Client: My target is holo-[acyl-carrier-protein] synthase from unclassified Gammaproteobacteria, and I have a 63-residue minibinder.

Target: MIYGIGSDIVKISRIKKIFDIYSDNFAIRILLKEELIKFYESNNKVRFLAMRFAAKEAIVKAMGTGLSKGIWLKDIGIDQDDKGKPFVIFSDKGMKIKESLGIGSSYISLSDDDGLVVAFSVLMSLGKR

Starting binder: MDLEDMSKEEIKEFLEEVIKKARENGEDVEEVKINLAIAIIRLGIDNGDDGDVDELLKELPKL

Predicted starting complex, target first:
């Protein structure tokens, strides 16, 4: 059963404005530790951040937490499998909140074109009682 | 007052006050500004007012 869905659209130029001013401090504010490693290795840091920002927003919307103090952008992350397919990861705090909400499997899809990033998330309910 | 309900000028005044208070309290102003920039982007996503978002992001570092 679907727990929730979320989508987000991010202008890369807006992420660029923030990154041009605040640099790595912006990345540290929004990225999980695992994501920061990949961020420092990235050849296109602005695009990397824009993709993550959109993905995290889509997932937060799907969780239905809104601007709640329970979860922050750095509690949700995106990693890639051996084929480069994105999947959702959580901080320890993010995982506890996910479990408390009864959320099971988490799915994410990303696309970018013409200076925009689009993210879609589907979160599944846990199938048990 | 929610940011969603505020005019651009009201939002700008709010940002100025938050940053002023952060300075008075000895907080890390750059970190506060980063958090405010994130909030501005999120506000624009929900409201679809791209021009106001871009202006606010341009002005924020100057505050």
């Amino acid at each position: 059963m679907i727990y929730g869905i979320g989508s987000d659209i991010v202008k890369i130029s807006r992420i660029k404005k923030i990154f041009d001013i605040y640099s790595d401090n912006f990345a540290i504010r929004i990225l999980l530790k695992e994501e920061l490693i990949k961020f420092y290795e990235s050849n296109n840091k602005v695009r990397f951040l824009a993709m993550r920002f959109a993905a995290k927003e889509a997932i937060v919307k799907a969780m239905g937490t809104g601007l709640s103090k329970g979860i922050w952008l750095k509690d949700i992350g995106i990693d890639q499998d051996d084929k480069g397919k994105p999947f959702v990861i959580f901080s320890d705090k993010g995982m506890k909140i996910k479990e408390s909400l009864g959320i099971g499997s988490s799915y994410i899809s990303l696309s970018d074109d013409d200076g925009l990033v689009v993210a879609f998330s589907v979160l599944m309910s846990l199938g048990k009682r | 007052m929610d940011l969603e309900d505020m005019s651009k000028e009201e939002i700008k005044e709010f940002l100025e006050e938050v940053i002023k208070k952060a300075r008075e309290n000895g907080e890390d102003v750059e970190e506060v500004k980063i958090n405010l920039a994130i909030a501005i982007i999120r506000l624009g996503i929900d409201n679809g007012d791209d021009g106001d978002v871009d202006e606010l992001l341009k002005e924020l570092p100057k505050l």

How does it sit?

Consultant: Its second helix lays Ile34, Ile38 and Ile41 across a patch formed by the target's Ile18, Tyr22, Phe26, Ile30 and Phe53. Its third helix brings aspartates to the target's Lys11, Arg14 and Lys17. All structures and outcomes here are computed, not measured.

Client: Binder Asn35 hydrogen-bonds to target Arg29. Would N35D help or hurt?

Consultant: Neither, really, in the prediction. Asp35 makes a salt bridge with Arg29, perhaps an even trade for the hydrogen bond. The starting design remains our reference, the best so far.

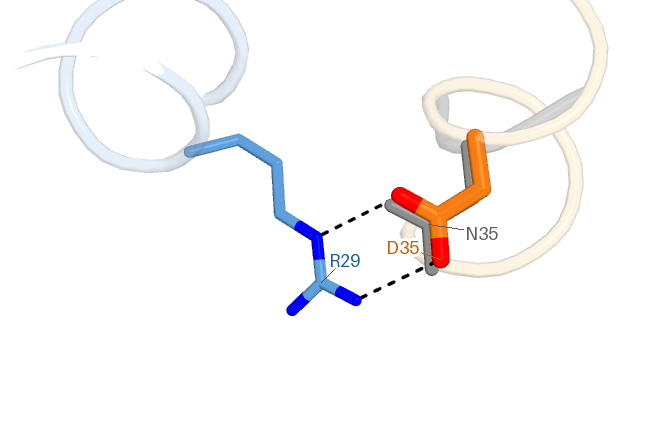
N35D beside target Arg29, with the old side chain gray, the new one orange and target residues blue. Here and below, any dashes link polar atoms that lie close in one sampled model; only those that persist from model to model count as bonds in the text.

Client: Binder Lys33 rests on target Tyr22, and Ile38 on Phe26, Ile30 and Phe53. Does K33Y/I38T weaken binding?

Consultant: Yes, predicted binding is far weaker, with no reliable placement of the binder. Polar threonine may suit that hydrophobic patch poorly, but either mutation could be responsible.

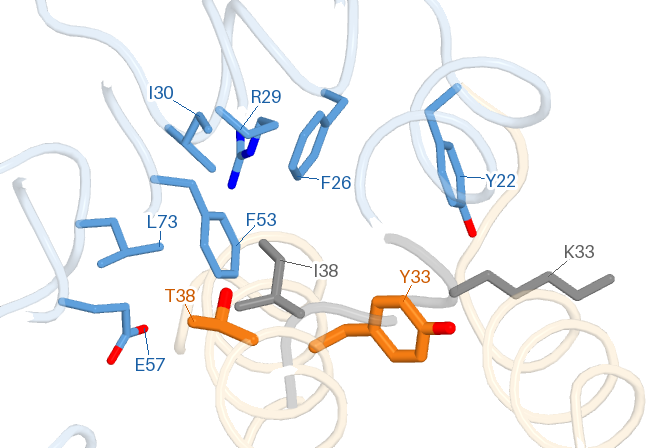
K33Y/I38T with target Tyr22, Phe26, Ile30 and Phe53.

Client: I'm considering E31L/I41L. Binder Glu31 forms a salt bridge with target Arg29, and Ile41 contacts Ile18 and Phe53. Better or worse?

Consultant: Better; predicted binding improves, making this the reference. Leu31 only grazes Arg29, while Leu41 keeps both contacts and adds target Arg14. Binder Ile38 and Arg42 also reach target Trp72 and Leu67, respectively. Leucine may fill the site better, though the mutations aren't separated.

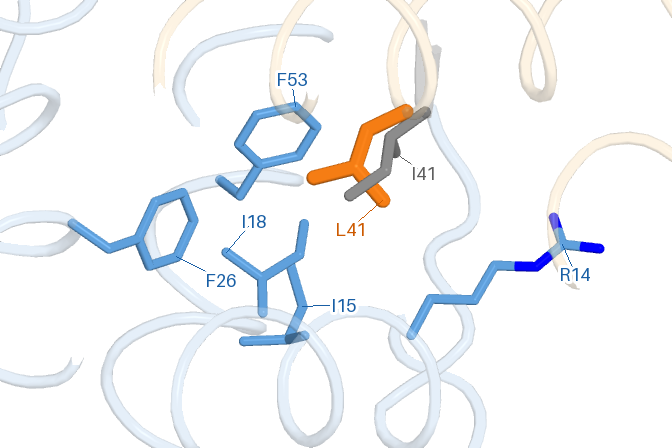
I41L among target Arg14, Ile15, Ile18, Phe26 and Phe53.

Client: Binder Asn35 still meets target Arg29, and Ala37 touches Ile18. What is the net effect of N35D/A37S?

Consultant: A predicted gain, so both carry forward. Asp35 pairs with Arg29, Ser37 stays against Ile18, and binder Leu31 settles onto Arg29. N35D was neutral earlier, but on a different background, so the serine can't take sole credit.

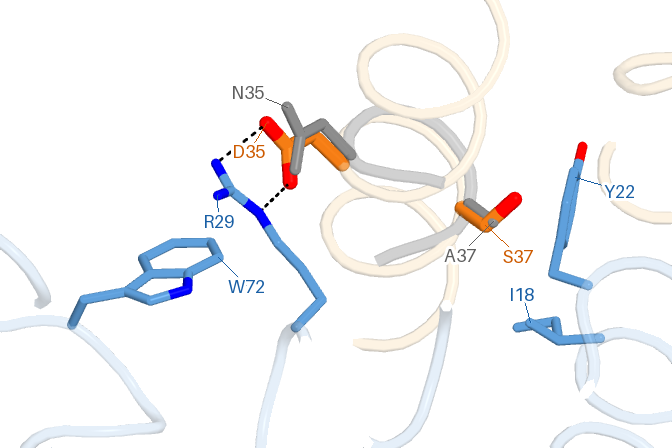
N35D/A37S near target Ile18, Tyr22 and Arg29.

Client: Binder Leu41 now touches target Arg14, Ile15, Ile18 and Phe53, while Pro61 meets Ile21. Is binding lost with L41A/P61Y?

Consultant: Yes, modelled binding declines. Tyr61 still meets Ile21, but Ala41 keeps only Ile18, and binder Asp46 loses its salt bridge to target Lys61. Alanine probably leaves a hollow, though the tyrosine may contribute.

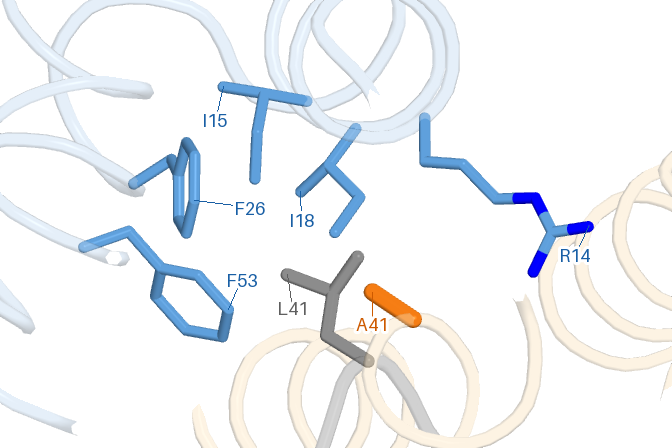
L41A facing target Arg14, Ile15, Ile18 and Phe53.

Client: Binder Val53 and Leu57 both lie against target Arg14, and Leu57 also against Ile18. Would V53I/L57F help or hurt?

Consultant: It's predicted to hurt. Ile53 holds onto Arg14, but Phe57 trades it for Lys17, and binder Asp50 loses a backbone hydrogen bond to Arg14. The added bulk may shift the helix.

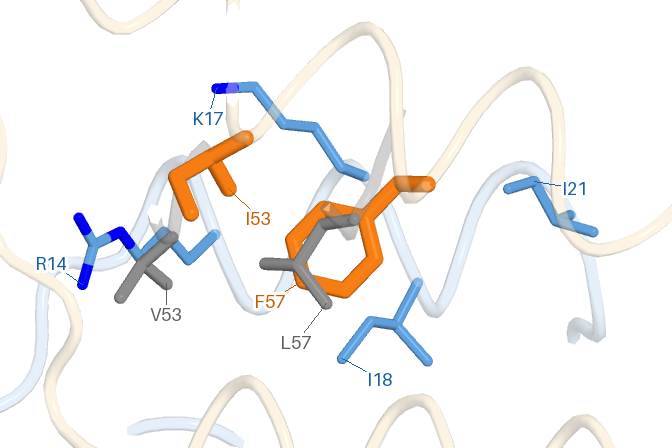
V53I/L57F with target Arg14, Lys17, Ile18 and Ile21.

Client: Binder Ile38 contacts target Phe26 and Ile30, while Arg42 touches Leu67 and pairs with Glu57. Does I38Y/R42V make a weaker binder?

Consultant: Much weaker, by prediction, and no dependable pose emerges. Tyrosine may crowd the patch, and valine can't form a salt bridge; either could explain it.

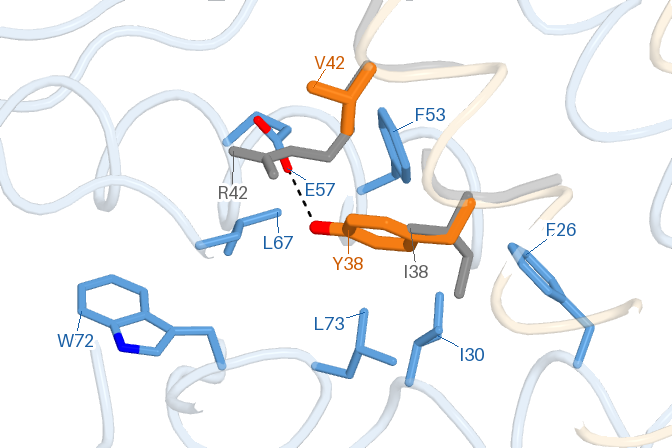
I38Y/R42V near target Phe26, Ile30, Glu57 and Leu67.

Client: Suppose I order L57F alone, replacing the leucine on target Arg14 and Ile18. Better or worse than the reference?

Consultant: Far worse in the model. Phe57 keeps both neighbors, yet binder Glu30 loses its hydrogen bond to target Asn25, and Ile45 leaves target Ile9. The rigid ring may disturb the overall fit, though the contacts hardly explain so large a drop.

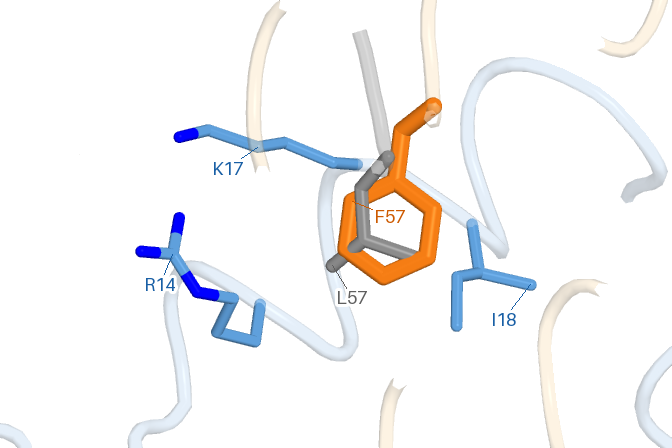
L57F against target Arg14, Lys17 and Ile18.

Client: Binder Lys58 has no lasting contact with the target. What is the net effect of K58D?

Consultant: A gain in predicted binding, giving a new reference. Asp58 forms a salt bridge with target Lys17. Replacing a positive charge with a negative one likely suits this basic stretch.

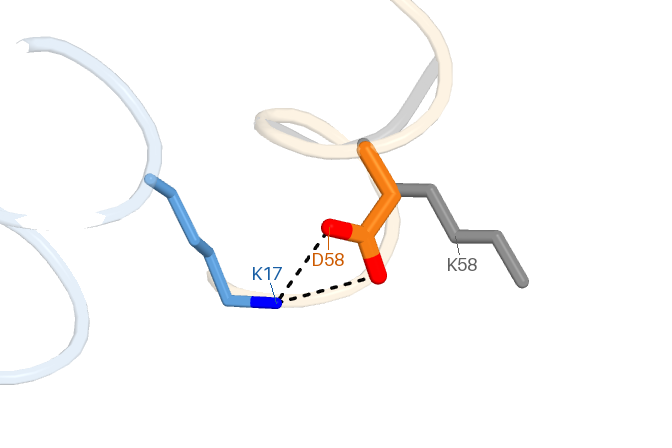
K58D beside target Lys17.

Client: Binder Ile45, in a loop, just brushes target Ile9, and Asp58 pairs with Lys17. Is binding lost with I45S/D58N?

Consultant: No, it's predicted to hold about level, and the reference stays. Ser45 hydrogen-bonds to target Asp8 and makes a backbone hydrogen bond with Lys61. Asn58 hydrogen-bonds to Lys17, which gains a salt bridge from binder Asp54. These may offset the lost charge.

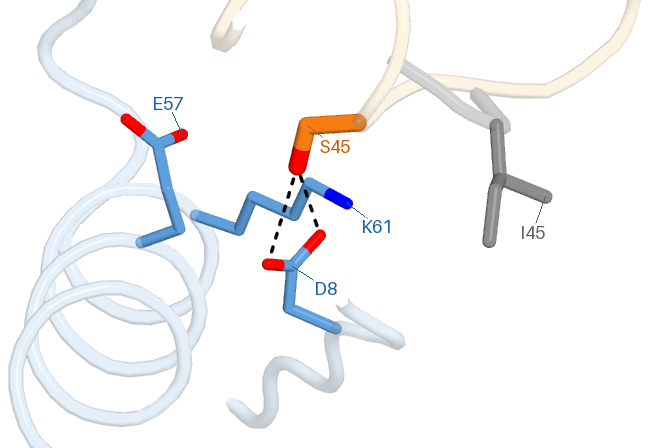
I45S near target Asp8, Glu57 and Lys61, with the old binder laid onto the new pose.

Client: Binder Asp54 pairs with target Arg14 and touches Lys17; Leu57 contacts both, plus Ile18. Would D54M/L57F help or hurt?

Consultant: Hurt, the model says. Met54 lies against target Ser13, Arg14 and Lys17 without a salt bridge, and Phe57 keeps the leucine's neighbors. Since L57F was harmful alone, the methionine isn't necessarily at fault.

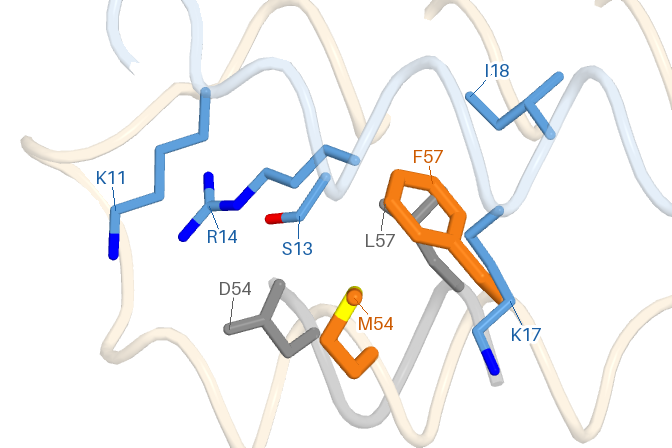
D54M/L57F with target Ser13, Arg14, Lys17 and Ile18.

Client: Binder Asp35 pairs with target Arg29, and Ile38 touches Phe26, Arg29 and Ile30. Does D35Y/I38V weaken binding?

Consultant: Yes, weaker binding is expected. Tyr35 meets target Trp72, and Val38 moves to Phe53, Trp72 and Leu73. These new contacts apparently don't repay the lost salt bridge and packing.

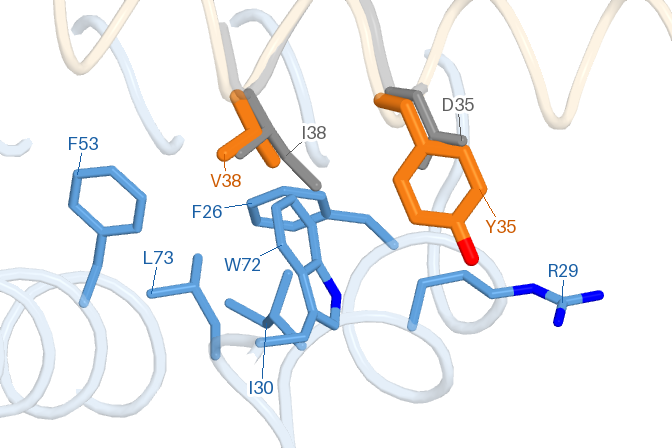
D35Y/I38V among target Phe26, Arg29, Phe53, Trp72 and Leu73.

Client: Should I order L57F/L60A? Binder Leu57 sits on target Arg14, Lys17 and Ile18, while Leu60 makes no consistent target contact.

Consultant: Predicted binding is much worse. Phe57 touches the same residues and Ala60 stays off the target, so the contacts offer no explanation. The drop resembles that of L57F alone.

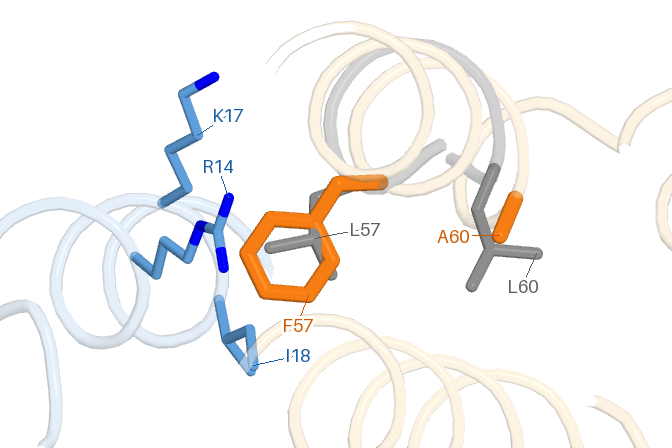
L57F/L60A near target Arg14, Lys17 and Ile18.

Client: What is the net effect of I45K/L57F, changing the binder's light touch on target Ile9 along with that same leucine?

Consultant: A large predicted loss. Lys45 gains a salt bridge to target Asp8, while Phe57 keeps Arg14 and Ile18 but misses Lys17. The phenylalanine is the likelier cause, so lysine's own effect remains unclear.

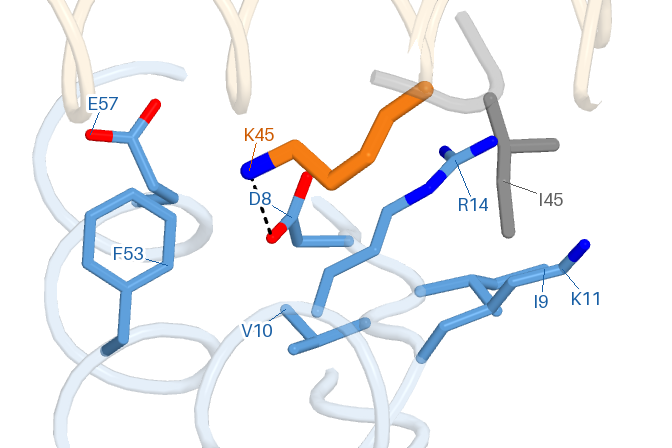
I45K near target Asp8, Ile9 and Glu57.

Client: Binder Glu30 rests on target Tyr22 and hydrogen-bonds to Asn25, and Ser37 touches Ile18. Is binding lost with E30D/S37T?

Consultant: Yes, computed binding falls. The shorter Asp30 loses Asn25 and scarcely reaches Tyr22. Thr37 keeps Ile18, but binder Leu57 loses it, and Leu41 swaps target Ile15 for Phe26. Lost reach or crowding by threonine could be responsible.

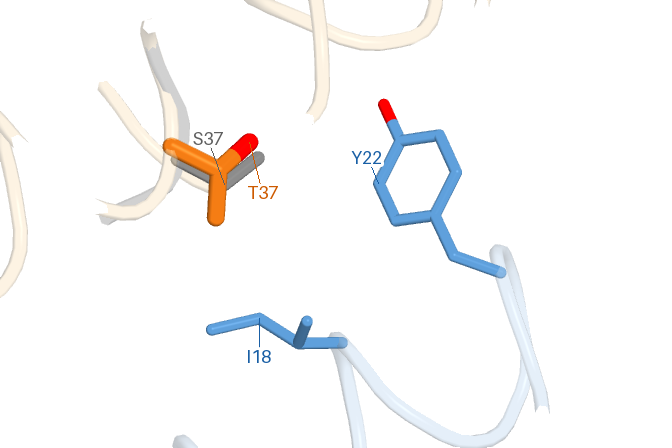
S37T beside target Ile18 and Tyr22.

Client: Binder Ile34 nestles among target Tyr22, Asn25, Phe26 and Arg29, and Asp54 pairs with Arg14. Would I34R/D54E help or hurt?

Consultant: Hurt badly, in the prediction. Glu54 bridges to both Arg14 and Lys17. Arg34 makes hydrogen bonds with Tyr22 and Asn25, but loses Phe26 and brings positive charge near Arg29, while binder Glu30 loses its contacts. I suspect the arginine, although it isn't isolated.

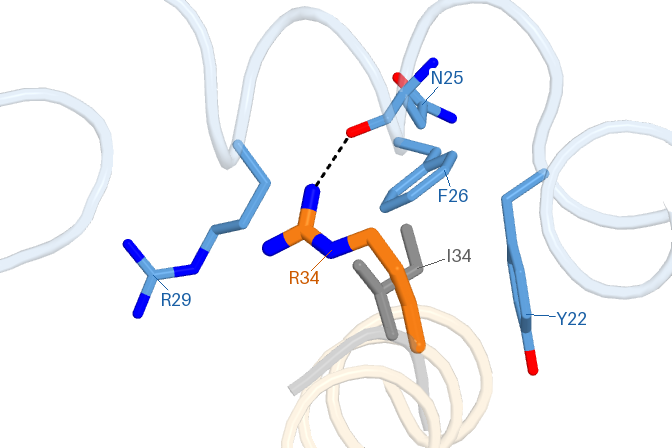
I34R among target Tyr22, Asn25, Phe26 and Arg29.

Client: Which design comes out best?

Consultant: The one carrying E31L/N35D/A37S/I41L/K58D. It has a confidently modelled interface and is predicted to bind far better than the start.

Its sequence: MDLEDMSKEEIKEFLEEVIKKARENGEDVELVKIDLSIAILRLGIDNGDDGDVDELLDELPKL

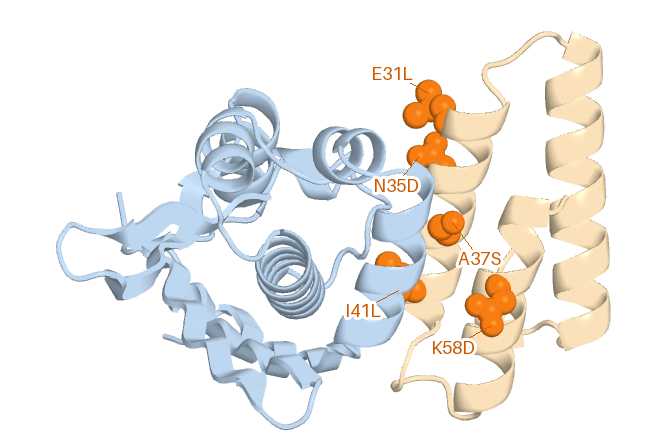
The whole final complex, with the target pale blue, the binder pale orange and side chains that differ from the start as orange spheres.

Client: So what does this target want?

Consultant: The predictions favor an aliphatic center: binder Ile34, Ile38 and Leu41 over the target's Ile18, Tyr22, Phe26, Ile30 and Phe53, with Leu57 alongside on Ile18. Around it, they favor complementary charges: binder Asp35 for target Arg29, Asp50 and Asp54 for Arg14, Asp58 for Lys17, and Arg42 for Glu57. Binder Glu30 seems to need its length and Ser37 its small size, while Ser45 and Asn58 are tolerated together.

They argue most clearly against phenylalanine at binder position 57. More tentatively, since those mutations came in pairs, they disfavor arginine at 34, alanine at 41, and threonine, valine or tyrosine at 38.